# Redesigning a minibinder for an SRPBCC family protein

The target, an SRPBCC family protein from Actinomycetota: MTRVRAERDASGSVAEAETVWYEPARWASWVEGFGHVVSIQGPWPQAGAEVIWQSRPGGRGRVTERVVSHEPGAGQELEVTDDSLTGRQTVRFEALADGVSVSVVLDYRLRRRLPAGALVDRLFIRRALADSLRRTLGRFAAELADR

The starting binder, 66 residues long: MDERDIREQLEDNEEDFALILKYFEKEMKENKGASPEKRARIVARYREIFIRQLEDFIAFLERVAQ

The site on the target is rich in arginine, with R122, R126, R127 and R134 in a helical stretch and R3, R5 and R8 on a strand. Acidic E7, D9 and D131 lie among them, while L119, V120 and L123 form a hydrophobic patch. The binder lays its first helix along this site, and its second helix reaches the patch.

All structures and outcomes here are computed rather than measured, so read every effect on binding as a prediction. Each candidate is made from, and compared with, the best design so far, called the parent.

## D12→E

Problem: Binder D12, in the first helix, forms salt bridges with target R126, R127 and R134. What would you expect from D12→E?

Solution: Expect weaker binding. E12 keeps the bridges to target R126 and R134 but loses R127, and other ion pairs shift along the helix. The shorter aspartate probably fits this arginine cluster better. The parent stays.

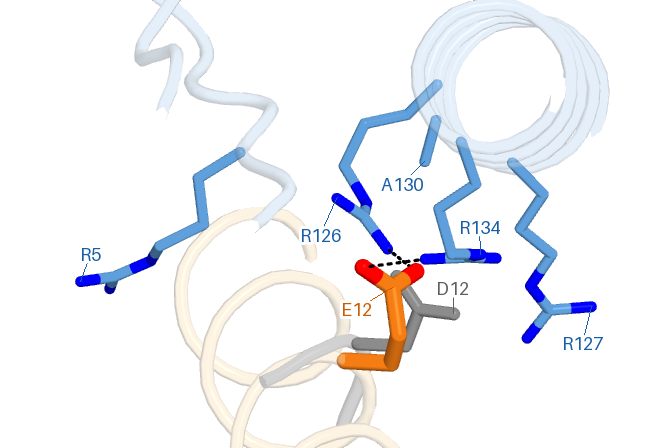
Binder D12→E near target R126, R127 and R134, with the old side chain gray, the new one orange and target residues blue. Dashes in these pictures mark polar contacts in a single prediction; a bond that most other predictions lack is treated as absent in the text.

## E8→P

Problem: Say we engineer E8→P into the binder's first helix, where E8 rests against target R134. Gain, loss, or no real change?

Solution: A predicted loss. P8 still touches target R134, with a backbone hydrogen bond, but binder R4 no longer rests on target R8. Proline may distort the helix, and it removes a charge suited to this site. The parent stays.

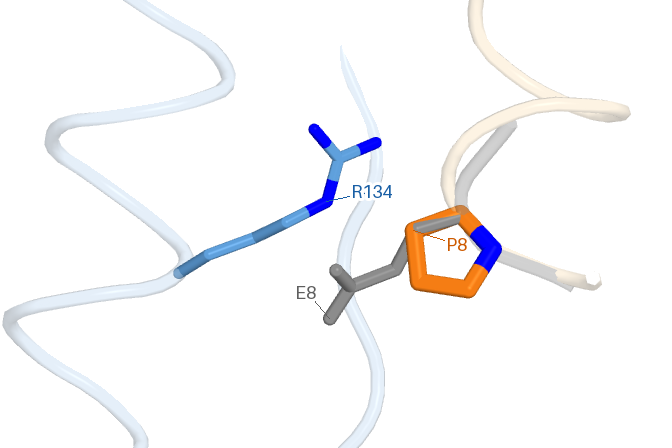
Binder E8→P beside target R134.

## D12→Y

Problem: Binder D12 pairs with the arginine cluster but also lies near acidic target D131. Would D12→Y be a gain or a loss?

Solution: A loss, as modelled. Y12 lies against target V4, R126, R127 and A130 and hydrogen-bonds to the backbone of target R5. These contacts apparently cannot replace the aspartate's salt bridges, and the change is dropped.

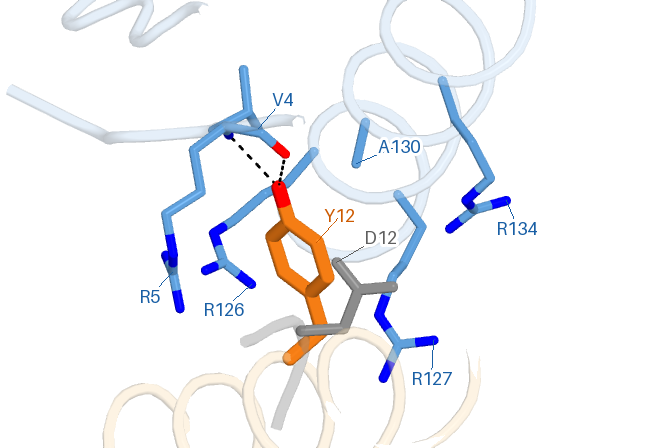
Binder D12→Y among target V4, R5, R126, R127, A130 and R134.

## E8→D/Y23→E

Problem: Binder E8 touches target R134, while binder Y23 lies against target L119 and hydrogen-bonds to R122. May I ask whether E8→D/Y23→E is good or bad news?

Solution: Neither: predicted binding is about the same, so the parent stays. D8 gains a salt bridge to target R134, and E23 one to target R122. Exposed ion pairs compete with water and may add little, or losing the aromatic ring may offset them.

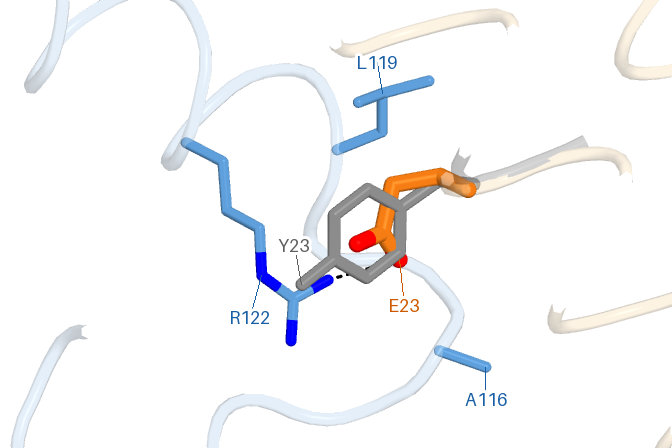
Binder Y23→E near target A116, L119 and R122.

## D16→P/I49→A

Problem: Binder D16 touches target L123 and pairs with R126 and R127. Binder I49, in the second helix, contacts target L119. What would you expect from D16→P/I49→A?

Solution: Expect much weaker binding. No reliable bound arrangement emerges, and the candidate is dropped. A mid-helix proline probably disrupts the backbone while removing an acid, and alanine offers less hydrophobic surface, but their effects cannot be separated.

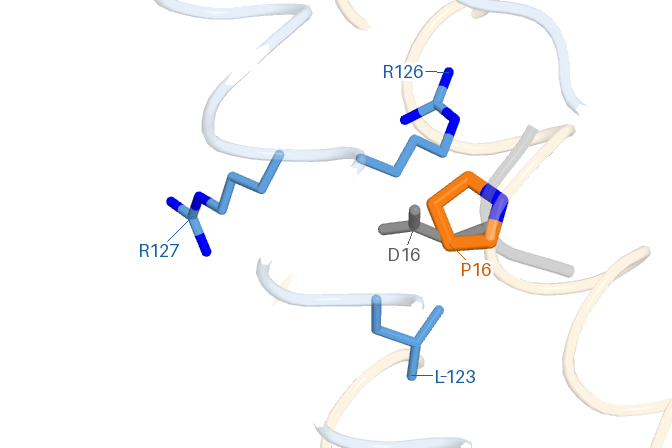
Binder D16→P with target L123, R126 and R127.

## D12→N/L19→V

Problem: Say we make D12→N/L19→V, where binder D12 meets the arginine cluster and binder L19 nestles against target T2, R122 and L123. Gain, loss, or no real change?

Solution: A large predicted loss, with the binder's placement too uncertain to read contacts from. Asparagine lacks the charge, and valine is shorter and less suited to a helix than leucine. Either could be responsible. The parent stays.

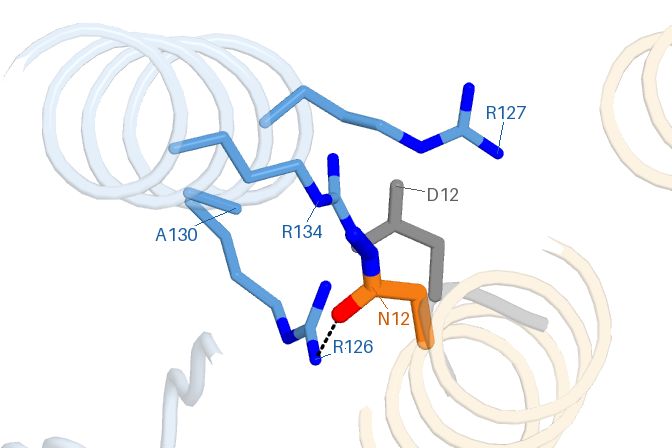
Binder D12→N with target R126, R127, A130 and R134.

## E30→R

Problem: Binder E30, late in the first helix, only grazes target A116. Would E30→R be a gain or a loss?

Solution: Neither, by prediction. R30 makes no lasting contact with the target, so this position seems too peripheral for a charge reversal to matter. The parent stays.

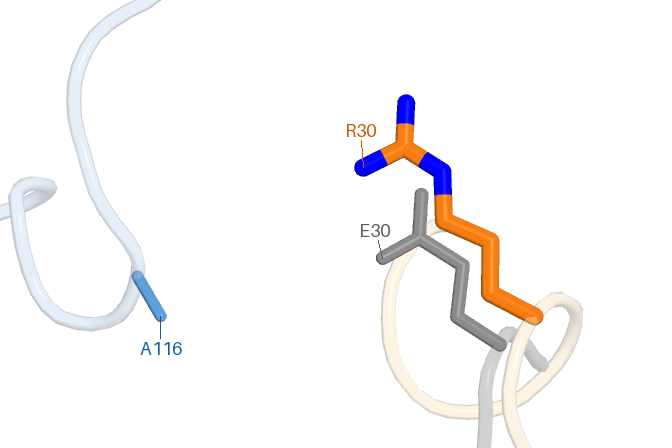
Binder E30→R with target A116.

## E15→A/L19→I

Problem: Binder E15 lies against target R3 and R126 and pairs with R5. Binder L19 contacts target T2, R122 and L123. Is E15→A/L19→I good or bad news?

Solution: Bad news for predicted binding. A15 touches only target R126, and binder positions 14 and 15 both lose their bridges to target R5. I19 trades target R122 for R126. The lost ion pairs are a plausible cause, despite a new one between binder E8 and target R134, though isoleucine may contribute. Both changes are dropped.

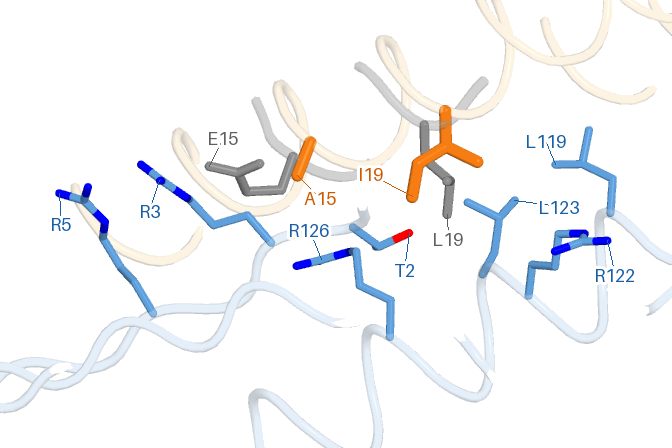
Binder E15→A/L19→I among target T2, R3, R5, R122, L123 and R126.

## E8→T/E27→Q

Problem: Binder E8 touches target R134, and binder E27 touches target A116. What would you expect from E8→T/E27→Q?

Solution: Expect weaker binding. Both new residues keep the same partners, so the contacts do not explain the result. Removing negative charge may weaken the general attraction to this positive site. The parent stays.

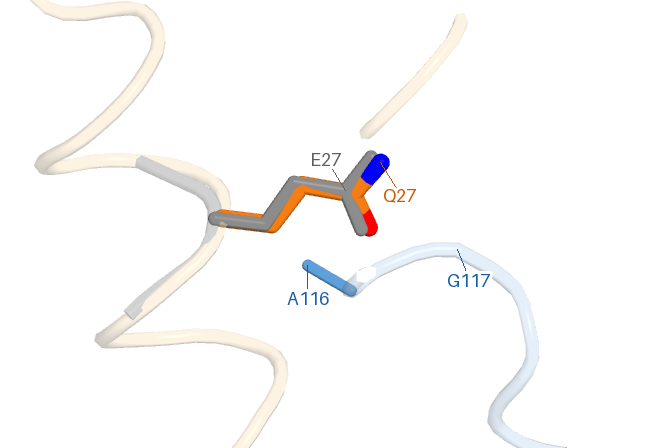
Binder E27→Q near target A116 and G117.

## K22→I/I49→Y

Problem: Say we introduce K22→I/I49→Y, where binder K22 hydrogen-bonds to the backbone of target M1 and binder I49 leans on target L119. Gain, loss, or no real change?

Solution: No real change is predicted. I22 loses the hydrogen bond and merely brushes target M1, while Y49 covers target L119 and V120. A small loss and a small gain may cancel. Neither change is kept.

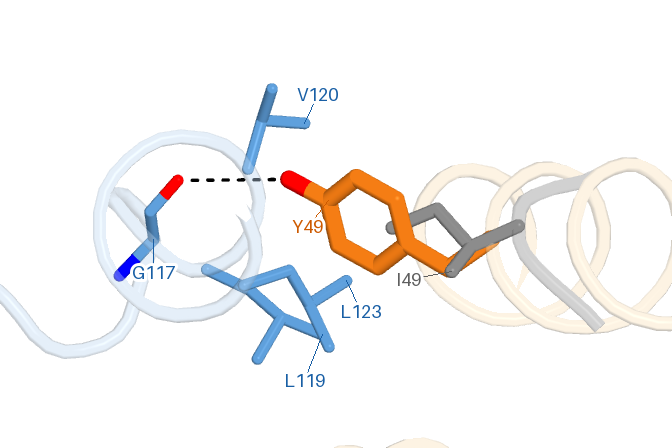
Binder I49→Y near target L119, V120 and L123.

## R4→Q/Y46→L

Problem: Binder R4 sits against the likewise positive target R8, and binder Y46, in the second helix, rests on target L119. Would R4→Q/Y46→L be a gain or a loss?

Solution: A predicted gain, and this candidate becomes the parent. Q4 hydrogen-bonds to the backbone of target E7, while L46 hardly reaches target L119. Binder R7 and E11 gain salt bridges to target D9 and R134 respectively, and binder I49 reaches target V120, although binder Y23 loses its hydrogen bond to target R122. Relief of charge repulsion is a plausible reason, but neither change is tested alone.

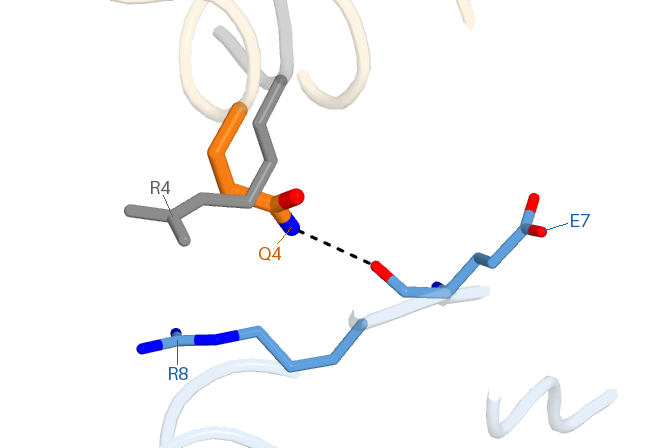
Binder R4→Q beside target E7 and R8.

## E8→D

Problem: In the new parent, binder E8 meets target R134 through packing and a backbone hydrogen bond. May I ask whether E8→D is good or bad news?

Solution: Neither, as computed. D8 keeps those contacts and adds a salt bridge to target R134, which seems worth little by itself. The parent stays.

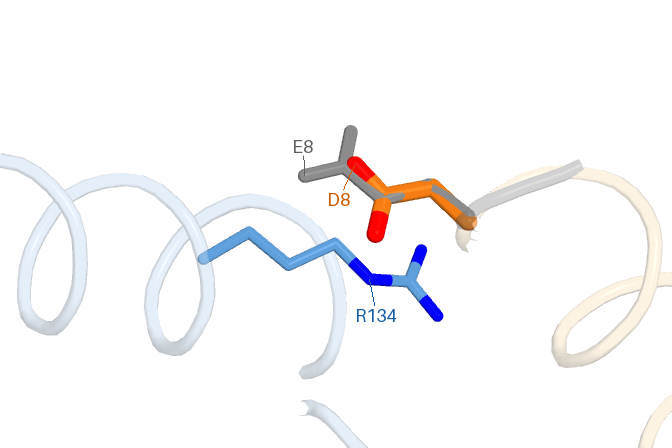
Binder E8→D beside target R134.

## R7→K/I49→K

Problem: Binder R7 pairs with target D9, and binder I49 covers target L119 and V120. What would you expect from R7→K/I49→K?

Solution: Expect far weaker binding. The modelled complex has no dependable arrangement, and the candidate is dropped. Placing a charge against the hydrophobic patch is the likelier cause, since K7 preserves its position's charge, but the pair leaves this unproven.

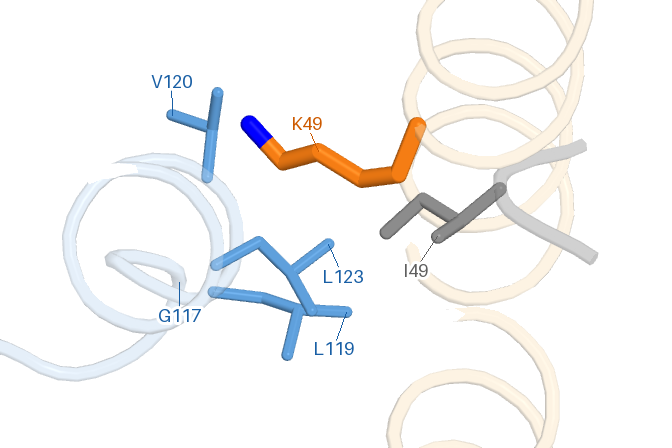
Binder I49→K with target L119, V120 and L123.

## E8→D/E11→I

Problem: Binder E8 contacts target R134. Binder E11 touches target R5 and pairs with R134, but lies close to acidic target E7. Say we make E8→D/E11→I. Gain, loss, or no real change?

Solution: A predicted gain, and both changes pass into the parent. D8 forms a salt bridge with target R134, while I11 gives up its bridge and lies against target R5 and E7. Since E8→D alone makes little difference to the same parent, the gain points to I11, possibly in concert with D8. Isoleucine probably helps by removing repulsion and covering the carbon stems of the strand's side chains.

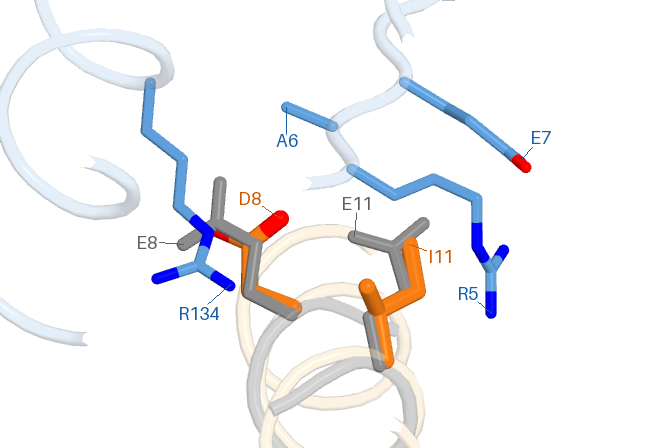
Binder E8→D/E11→I with target R5, A6, E7 and R134.

## Q9→E

Problem: Binder Q9, in the first helix, has no persistent contact with the target. Would Q9→E be a gain or a loss?

Solution: A gain in predicted binding, making this the parent. E9 forms a salt bridge with target R127, although binder L19 slips away from target R126. Glutamate is nearly the same shape as glutamine, so the added charge is the likely reason.

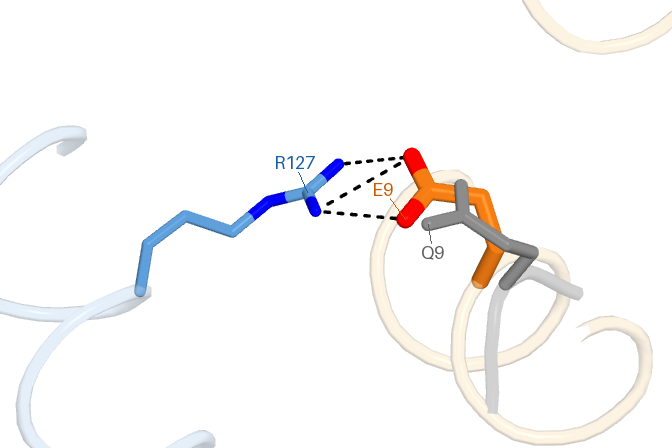
Binder Q9→E beside target R127.

## D8→E/E9→Y

Problem: Binder D8 pairs with target R134, and binder E9 with target R127. Is D8→E/E9→Y good or bad news?

Solution: Very bad news: predicted binding falls sharply. E8 keeps its bridge, but Y9 finds no stable partner. Losing the pair with target R127 probably matters, although the contacts do not fully explain so large a drop. The parent stays.

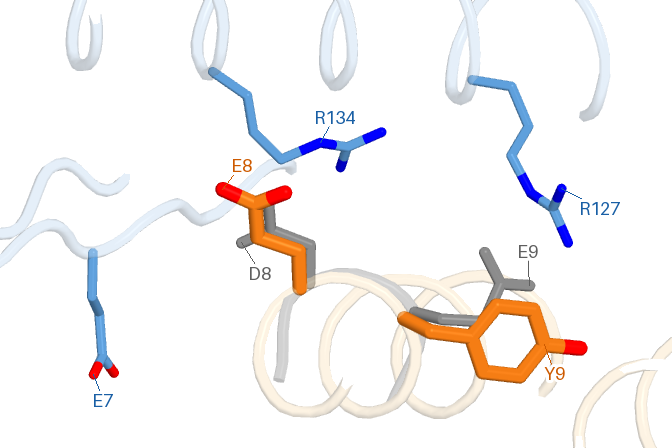
Binder D8→E/E9→Y with target E7, R127 and R134.

## D12→P/D16→E

Problem: Binder D12 and D16 both pair with target R126 and R127, and D12 also reaches target R134. What would you expect from D12→P/D16→E?

Solution: Expect much weaker binding. The binder cannot be placed with confidence. Proline removes a central acid and probably bends the helix, while the longer E16 may also fit poorly. The parent stays.

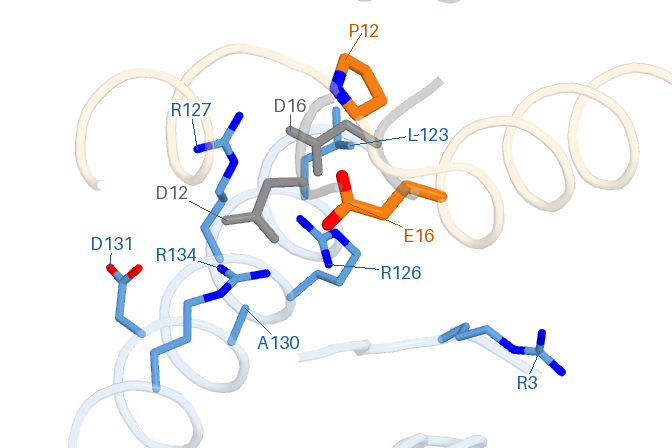
Binder D12→P/D16→E laid onto the parent's pose, with target L123, R126, R127 and R134.

## What this target wants from a binder

The best design carries R4→Q/E8→D/Q9→E/E11→I/Y46→L. It is predicted to bind far better than the starting binder, and its interface is modelled with confidence.

Its sequence: MDEQDIRDELIDNEEDFALILKYFEKEMKENKGASPEKRARIVARLREIFIRQLEDFIAFLERVAQ

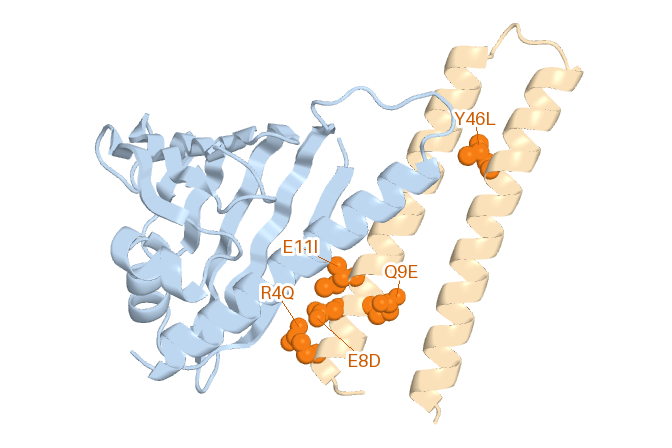
The final complex, with the target pale blue, the binder pale orange and side chains that differ from the start as orange spheres.

The predictions favor an unbroken helix that presents acids to the target's arginines. Binder D12 is central, faring better than either glutamate or tyrosine. Around it, binder D16 meets target R126 and R127, binder E9 adds a bridge to target R127, and binder E14 and E15 pair with target R5. Binder position 8 faces target R134, and exchanging one acid for the other there does little by itself.

Near target E7 and R8, the favored binder side chains are uncharged: isoleucine at 11 and glutamine at 4, the latter seen only together with leucine at 46. Binder L19, I20, Y23 and I49 cover the hydrophobic patch, and position 49 appears to suit a bulky, largely nonpolar residue.

The predictions argue against proline in the first helix, stripping acids that face arginines, and, more tentatively, a tiny or charged side chain at binder position 49. They favor matching each local patch over simply adding contacts, since a new salt bridge or wider packing can leave modelled binding no stronger.